# Fitting a Nanobody to an Acyl Carrier Protein

Target, an acyl carrier protein from Actinomycetes: MASIPQLGALEIAPLARDAWTEVLGHDRFTDQDFFFSVGGNSLAAIRLMRLLGGQLGVRLPVRMLFEQQSVELLAETAAAHLRELAVEDGAEPSQVQEEQAR

Starting nanobody, numbered sequentially from its first residue: EVQLVESGGGLVQAGGSLRLSCVASGIDVSSAFLAWYRQPPGNERDWVATIDNVLILYADSVKGRFTVSRDNAKNTLYLQMNSLEPEDTATYYCWDVNRNIWGQGTLVTVSS

Structure prediction before any mutation:
Amino acid sequence: MASIPQLGALEIAPLARDAWTEVLGHDRFTDQDFFFSVGGNSLAAIRLMRLLGGQLGVRLPVRMLFEQQSVELLAETAAAHLRELAVEDGAEPSQVQEEQAR
Amino acid sequence: EVQLVESGGGLVQAGGSLRLSCVASGIDVSSAFLAWYRQPPGNERDWVATIDNVLILYADSVKGRFTVSRDNAKNTLYLQMNSLEPEDTATYYCWDVNRNIWGQGTLVTVSS
């Protein structure tokens, strides 16, 4: 069975950036801007985390955006969240998933 | 001019309770997008809770112990803190999220 690659912050950042653009309706921000300073509100935050979570195949809690408000920080936190979920499945993710990936 | 003023901080023993107030002027708390943050001594500011008309959210570290609420008649945001632990020691700030306006903070010290 083939291993499923664990997405890191570098792979998540462009997904987060695209999700921000989608929910904000514009792309006038940097990876260091705070979501709520560039037009974000509570409804946009809910839509954002649903969209990004769907792209990552997990549920992302909305509170994560209040802890880590920028694209850069959100990508780092989402990567850490994916690692925590892999550990909770009771296997070393890269080794076991690599064997499963074939 | 929008101003946020926190109060209610003080010294409390572990296991105790404290209610913080954030009195707003220049905005209506009933329609505002508001949050509580805290800054432990020597550390960065951490998110505690968020409230508006759509959502109420809490950090995992305080869920079940802290409750955020609003009193529209007094134009005040509250943070009820129960079962306090020494790790809750911090300066607590209220924040108007969209206007990016912070209060000056109120110090909470939880002794063991």
């Amino acid at each position: 069975m083939a291993s499923i690659p664990q997405l890191g912050a570098l792979e998540i950042a462009p997904l987060a950036r695209d999700a921000w653009t989608e929910v904000l309706g514009h792309d006038r921000f940097t990876d260091q801007d705070f979501f709520f300073s560039v037009g974000g509100n509570s409804l946009a935050a809910i839509r954002l985390m649903r969209l990004l979570g769907g792209q990552l195949g997990v549920r992302l809690p909305v509170r994560m955006l209040f802890e880590q408000q920028s694209v850069e920080l959100l990508a780092e936190t989402a990567a850490a969240h994916l690692r925590e979920l892999a550990v909770e499945d009771g296997a070393e993710p890269s080794q076991v998933q690599e064997e499963q990936a074939r | 001019e929008v101003q946020l003023v926190e109060s209610g901080g003080g010294l409390v023993q572990a296991g105790g309770s404290l209610r913080l107030s954030c009195v707003a002027s220049g905005i209506d708390v009933s329609s505002a997008f508001l949050a509580w943050y805290r800054q432990p001594p020597g550390n960065e500011r951490d998110w505690v809770a968020t409230i508006d008309n759509v959502l109420i959210l809490y950090a995992d570290s305080v869920k079940g112990r802290f409750t955020v609420s609003r009193d529209n008649a007094k134009n005040t945001l509250y943070l009820q803190m129960n079962s306090l632990e020494p790790e809750d020691t911090a300066t607590y700030y209220c924040w108007d999220v969209n206007r990016n306006i912070w209060g000056q903070g109120t110090l909470v010290t939880v002794s063991s």

Every structure and every statement about binding here is computed; nothing has been measured in a laboratory.

## 1. F33Q

The first variant replaces the binder's F33, in CDR1, with Q. Computed binding goes down sharply, so the starting design remains the best design so far. In that design, F33 lies against the target's F36, N41, S42 and F66, a patch with two aromatic rings. With Q33 the model no longer settles on a pose it can trust, so no new contacts can be read. A likely reason is polarity: the amide of Q is poorly matched to the aromatic side chains of F36 and F66.

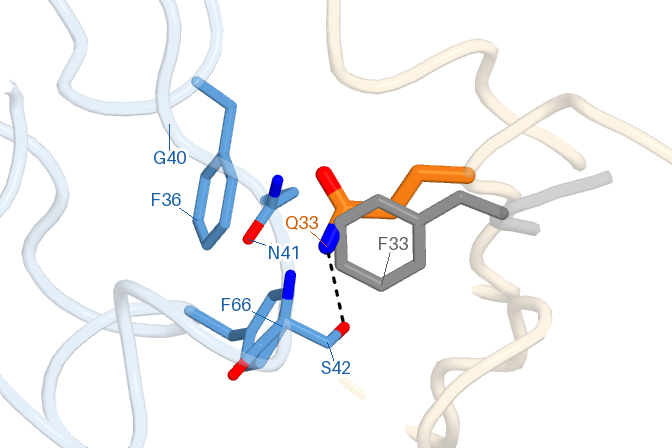
Close-up of F33Q with target residues F36, G40, N41, S42 and F66; the old side chain is gray, the new one orange and the target blue. The close-ups each come from a single predicted structure, whose polar contacts are dashed; a bond that most other predictions lack is treated as absent in the text.

## 2. D52H/W95N

Two replacements come together here: D52H in CDR2 and W95N in CDR3. Computed binding drops a long way, and the starting design stays in place. Before the change, the side chain of D52 hydrogen-bonds to the target's S42, while W95 only grazes Q69. Afterwards the predicted complex is too uncertain to show what either new residue does. H can still form hydrogen bonds but lacks the full negative charge of D, which may matter beside S42. Since both residues change at once, the drop cannot be assigned to either.

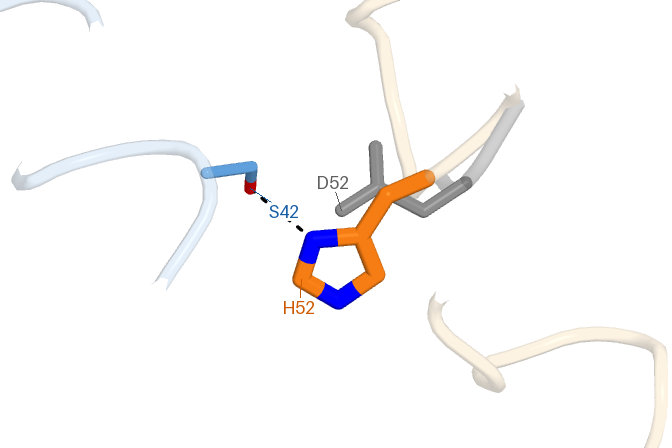
Close-up of D52H, from the D52H/W95N variant, with target residue S42.

## 3. D52T/V54M

This variant changes two CDR2 residues, D52 to T and V54 to M. Its computed binding is far below that of the starting design, which is kept. D52 begins with its hydrogen bond to the target's S42, and V54 begins against L43, on the same target helix. No reliable placement emerges for T52 or M54. T is polar but uncharged, so the loss of the negative charge is one possible cause. M keeps the oily character of V in a longer side chain, and its own effect remains hidden behind the shared result.

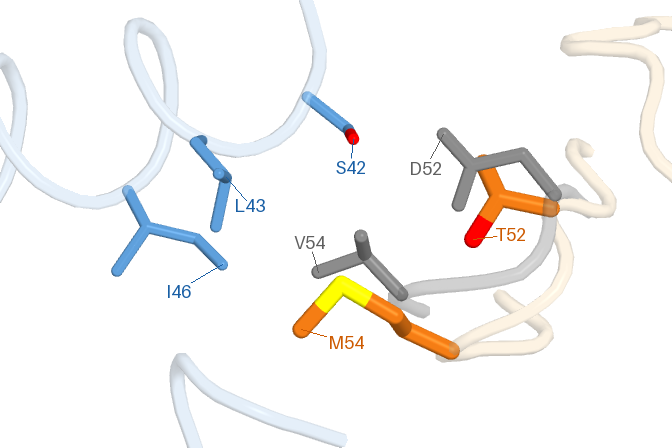
Close-up of D52T and V54M with target residues S42, L43 and I46.

## 4. L57Y

Here a single CDR2 residue, L57, becomes Y. Computed binding goes down sharply and the starting design is retained. L57 sits against the target's V62 and F66, two oily residues on one helix. The model gives no dependable position for Y57, so the old contacts are known but the new ones are not. Y is larger than L and carries a polar hydroxyl group, and either feature may suit this oily spot poorly.

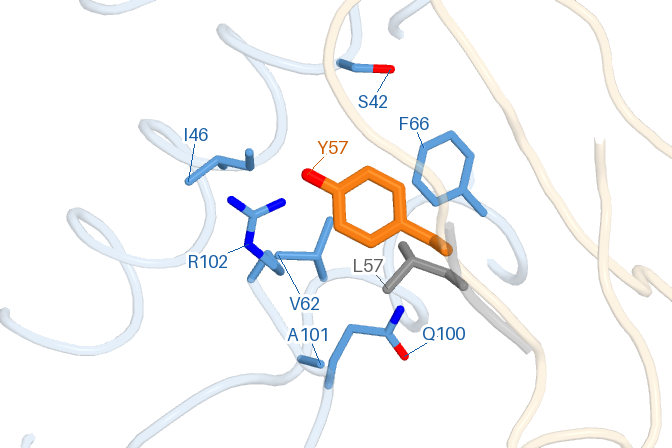
Close-up of L57Y with target residues S42, I46, V62, F66, Q100, A101 and R102.

## 5. F33I/L57G

F33 in CDR1 is replaced by I, and L57 in CDR2 by G. The pair sends computed binding down by a large margin, leaving the starting design as the best so far. F33 contributes its contacts with the target's F36, N41, S42 and F66, and L57 its contacts with V62 and F66. The variant's own pose is not trustworthy. I33 is still oily, whereas G57 has no side chain with which to cover V62 and F66, a plausible source of loss. Even so, this variant cannot show how much each replacement contributes.

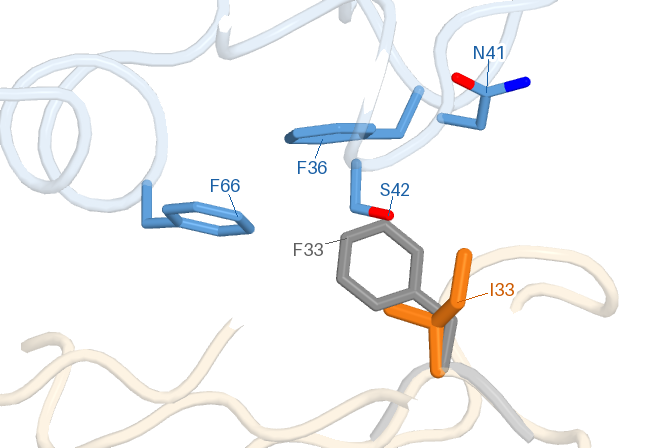
Close-up of F33I, from the F33I/L57G variant laid onto the earlier design's pose, with target residues F36, N41, S42 and F66.

## 6. L55V

L55, also in CDR2, is replaced by V. Computed binding falls far, and the starting design is still the one to build on. L55 rests against S42 and I46 on the target, and V55 has no reliably predicted position. Both side chains are oily, and V is merely shorter and branched closer to the backbone. The known contacts do not explain why so mild a change should have so large an effect.

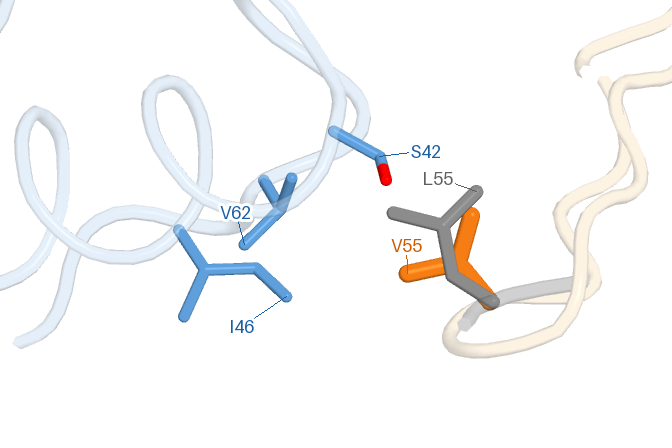
Close-up of L55V with target residues S42, I46 and V62.

## 7. T50S/L57Y

This variant joins two CDR2 replacements, T50S and L57Y. Computed binding is again much lower, and the starting design is not displaced. T50 touches the target's F66, while L57 covers both F66 and V62. Neither new side chain can be placed with assurance. L57Y alone already gives a large drop, so it may account for much of this one, perhaps through its size or polarity. T50S removes only a methyl group, and whether that helps or harms cannot be told from the pair.

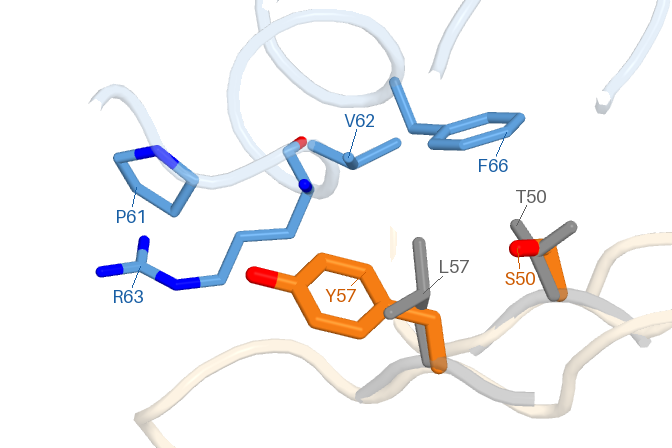
Close-up of T50S and L57Y, the variant laid onto the earlier design's pose, with target residues P61, V62, R63 and F66.

## 8. F33L

The replacement is at F33 in CDR1, this time to L. Computed binding goes up, and F33L is carried forward into a new best design so far. F33 touches F36, N41, S42 and F66 on the target; L33 keeps only F36 among its steady contacts. Nearby, V54 of the binder now rests against S42. The shorter contact list does not explain the gain. What L does preserve is an oily side chain facing F36, which suggests that this spot needs oily character more than an aromatic ring.

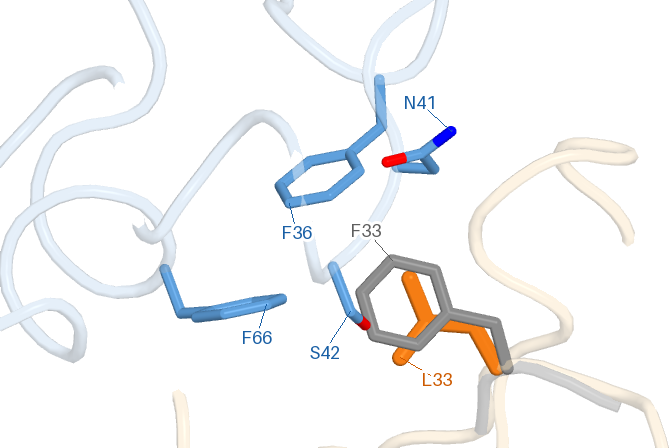
Close-up of F33L with target residues F36, N41, S42 and F66.

## 9. N53S

N53, in CDR2, becomes S. Computed binding goes down, though less steeply than in the variants that lose a dependable pose, and the F33L design stays the best so far. Neither N53 nor S53 holds a steady contact with the target. Both are polar and uncharged, S being the smaller. The contacts therefore offer no explanation, and any influence of this residue must be indirect.

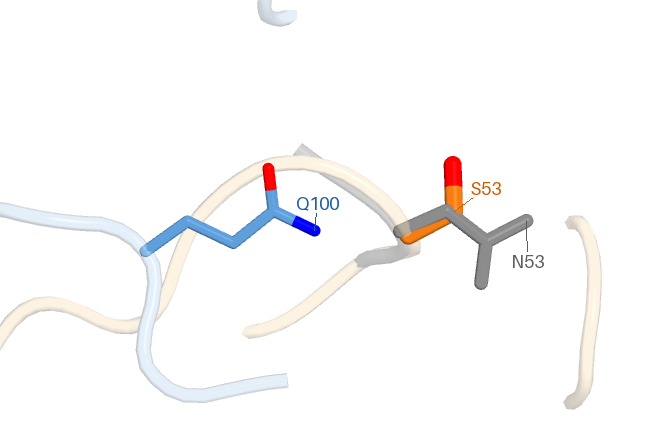
Close-up of N53S, with the old binder laid onto the new pose and target residue Q100 drawn.

## 10. L55G/N98R

Two loops change together: L55 in CDR2 becomes G, and N98 in CDR3 becomes R. Computed binding goes up, so both replacements are carried forward alongside F33L. L55 had been resting against the target's S42, I46 and F66, while G55 has only a marginal contact with S42. The side chain of N98 hydrogen-bonds to the backbone of F36 and G40; that of R98 does the same and also lies against F36.

The pose shifts as well. The binder's Y37 exchanges its hydrogen bonds to Q69 and the backbone of F66 for contact and a hydrogen bond with E67. D46 gains a salt bridge with R63, and W47 gives up its contact with E67. The longer R side chain may help by covering more of F36, but the gain belongs to the pair, and G55 could be helping, neutral or harmful within it.

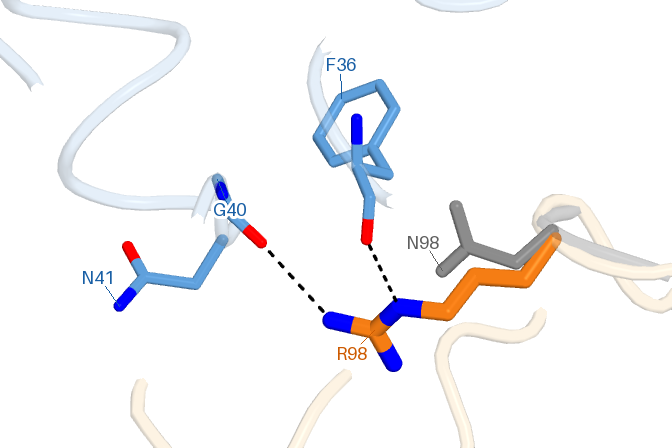
Close-up of N98R, from the L55G/N98R variant, with the old binder laid onto the new pose and target residues F36, G40 and N41 drawn.

## 11. D52Q/L57E

Two CDR2 residues are replaced, D52 by Q and L57 by E. Computed binding collapses relative to the best design so far, which stays as it was. In that design, the side chain of D52 touches S42 and hydrogen-bonds to both its side chain and its backbone. L57 covers S42, I46, V62 and F66. The model cannot place the variant reliably. A negative charge at position 57 would probably be unwelcome among I46, V62 and F66, but Q52 also removes a charge beside S42, and the two effects are not separated.

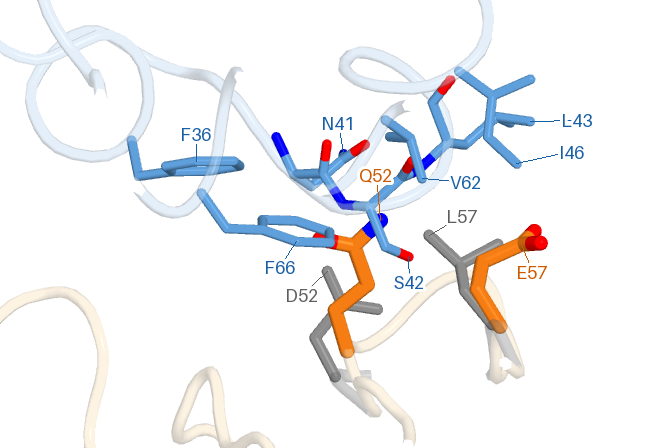
Close-up of D52Q and L57E, the variant laid onto the earlier design's pose, with target residues F36, N41, S42, L43, I46, V62 and F66.

## 12. L33M

The CDR1 residue L33 is exchanged for M. Computed binding goes down, and L33 is kept. L33 touches only F36 on the target, whereas M33 reaches F36, N41 and F66. The pose shifts too: the binder's Y37 leaves E67 and hydrogen-bonds to the backbone of F66, the backbone of W47 hydrogen-bonds to E67, and D46 loses its salt bridge with R63. M is oily like L, and it makes more contacts here, so the contact list does not account for the weaker prediction.

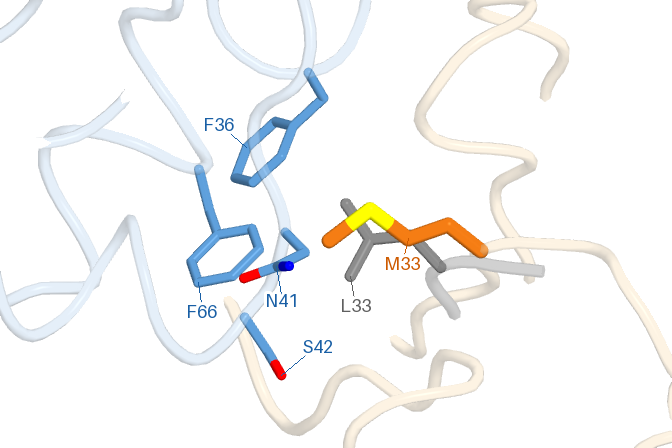
Close-up of L33M with target residues F36, N41, S42 and F66.

## 13. V97L

V97, in CDR3, is replaced by L. Computed binding goes up, and V97L joins F33L, L55G and N98R in the best design so far. V97 sits against the target's F36, and its backbone hydrogen-bonds to Q69. L97 touches both F36 and F66, though that backbone bond is no longer listed.

The pose moves again. Y37 of the binder gives up E67, settles against F66, and hydrogen-bonds to Q69 and to the backbone of F66. The salt bridge between D46 and R63 is lost. The larger oily side chain of L probably helps by covering two aromatic residues where V covered one.

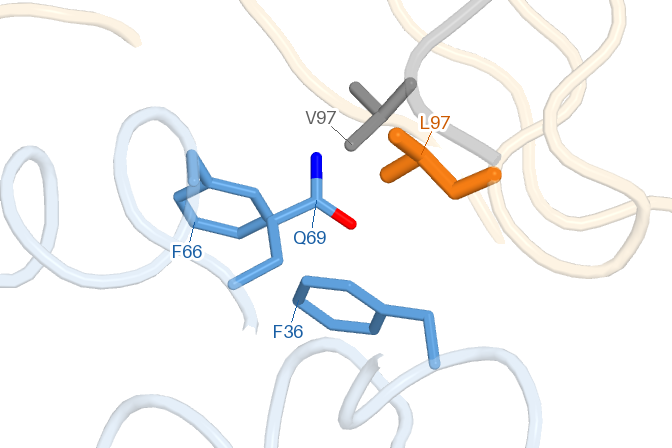
Close-up of V97L with target residues F36, F66 and Q69.

## 14. N100D

N100, near the end of CDR3, becomes D. Computed binding goes down sharply, and N100 stays. N100 lies against F34, in a loop of the target, but D100 has no steady contact there. The pose also shifts, and Y37 loses its hydrogen bond to Q69. The two side chains are similar in size, so the added negative charge, ill-suited to the oily ring of F34, is the likelier cause.

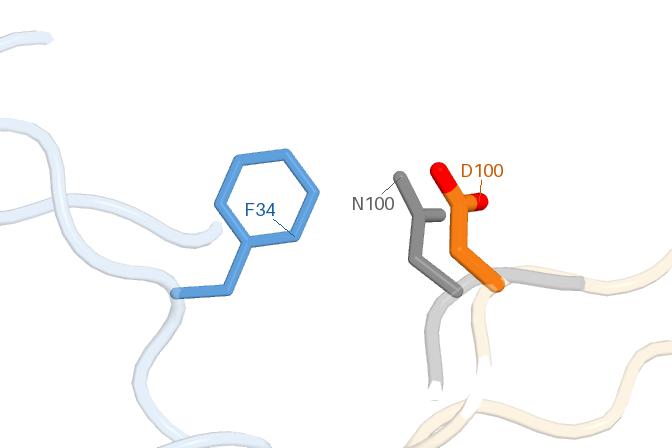
Close-up of N100D with target residue F34.

## 15. T50F

T50 in CDR2 is replaced by F. Computed binding falls by a wide margin, so T50 is retained. T50 touches only F66 on the target, while F50 touches F36, S42 and F66. The added contacts come with a shift in pose: Y37 leaves F66 and Q69 for E67, and D52 now rests against S42. The bulk of F may be what disturbs the arrangement around Y37, making the larger contact area a poor exchange.

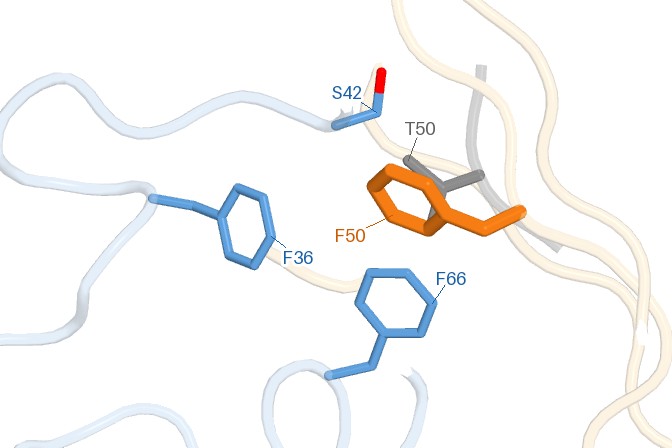
Close-up of T50F with target residues F36, S42 and F66.

## 16. G55R/L97F

This variant pairs G55R in CDR2 with L97F in CDR3. Computed binding is far lower, and neither replacement is kept. G55 makes only slight contact with S42, whereas R55 lies along I46. L97 covers the target's F36 and F66, and F97 covers those two and Q69. R98 also gains a hydrogen bond to the backbone of G40.

Against this, the pose shifts, Y37 loses its contact with F66 and its hydrogen bond to Q69, and W47 loses V62. Both new side chains are larger than the old ones, and that extra bulk may force the shift, though the pair does not show which matters more.

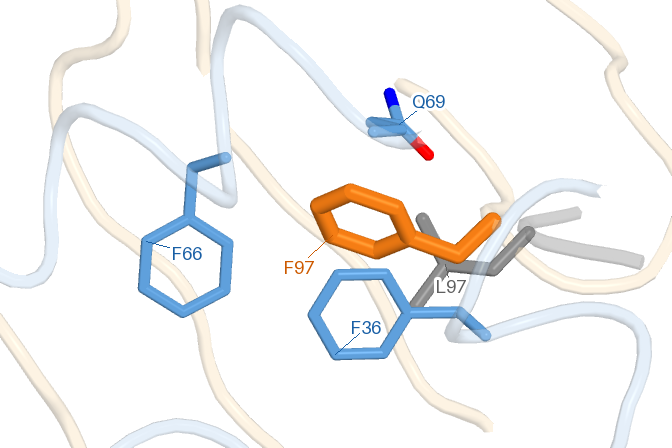
Close-up of L97F, from the G55R/L97F variant, with target residues F36, F66 and Q69.

## 17. R98W

R98 in CDR3 is replaced by W. Computed binding goes down sharply, and R98 remains. In the best design so far, the backbone of R98 hydrogen-bonds to the target's S37. W98 lacks that bond, but its side chain lies against F36 and hydrogen-bonds to the backbone of G40. On contacts alone the exchange looks fair, so they do not explain the size of the loss. The removal of a positive charge may contribute.

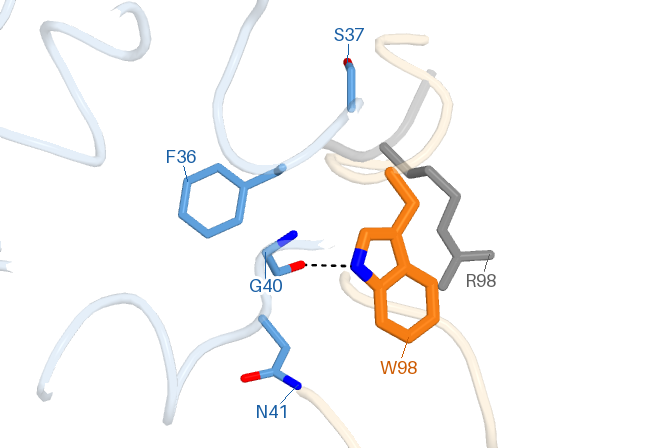
Close-up of R98W with target residues F36, S37, G40 and N41.

## 18. D52L

The replacement is D52L, in CDR2 and on its own. Computed binding drops far below the best design so far, which is unchanged. The side chain of D52 hydrogen-bonds to the side chain and backbone of the target's S42. No trustworthy pose is found with L52. An L side chain is oily and cannot form hydrogen bonds, so the loss of both bonds to S42 is the likely reason.

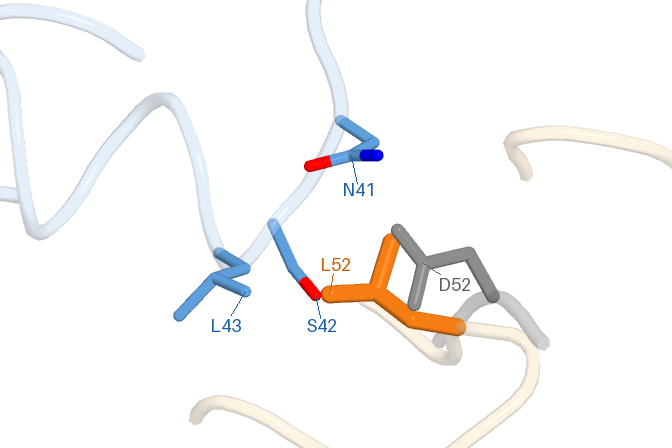
Close-up of D52L, the variant laid onto the earlier design's pose, with target residues N41, S42 and L43.

## The final design

The overall best is the design reached with V97L, which carries F33L, L55G, V97L and N98R. Its computed binding is far above that of the starting nanobody, and its interface is predicted with confidence.

Final nanobody: EVQLVESGGGLVQAGGSLRLSCVASGIDVSSALLAWYRQPPGNERDWVATIDNVGILYADSVKGRFTVSRDNAKNTLYLQMNSLEPEDTATYYCWDLRRNIWGQGTLVTVSS

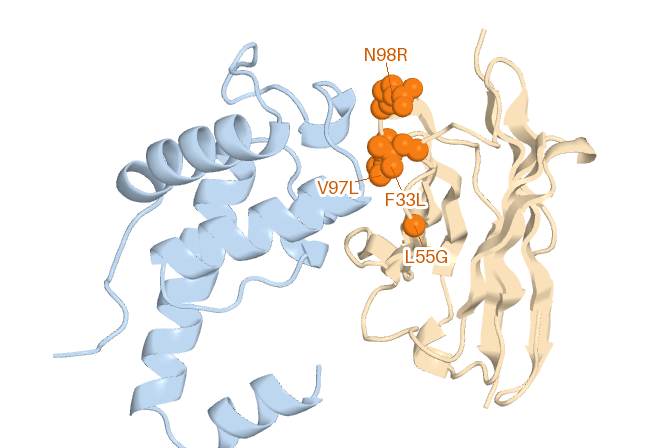
The whole final complex, with the target in pale blue, the binder in pale orange and the side chains that differ from the start as orange spheres.

## What this target wants from a binder

The predictions favor a binder that covers the oily surface around F36 and F66 with side chains of moderate size, and that holds S42 with a negatively charged one.

At position 33, L is favored over F and M, and polar Q fares badly; I was seen only beside L57G. At position 97, L improves on V by reaching both F36 and F66, while F appeared only with G55R. At position 57, L is favored over the larger Y; G and E also fared badly, but only in company with other changes. Position 50 favors T over bulky F, with S unresolved.

At position 52, D is favored for its hydrogen bonds to S42. L fails there alone, and H, T and Q fail in pairs. N100 suits the place beside F34, where a negative charge is disfavored. R98 is favored over W, but its advantage over N was seen only together with L55G. Position 55 is less clear: V lowers computed binding, G belongs to an improved pair, and R to a poor one. N53 is favored over S for no visible reason.

Y37 and W47 touch F66 and its neighbors throughout, but neither was varied, so their importance is inferred. D46 was not varied either, and in the final design it lies close to E67, a pairing of like charges that may be worth relieving.

The predictions also advise against judging a change by its contacts alone. M33, F50 and W98 all gain contacts while computed binding goes down. What to avoid, then, is bulk that shifts the pose, charge against the oily patch, and the loss of D52.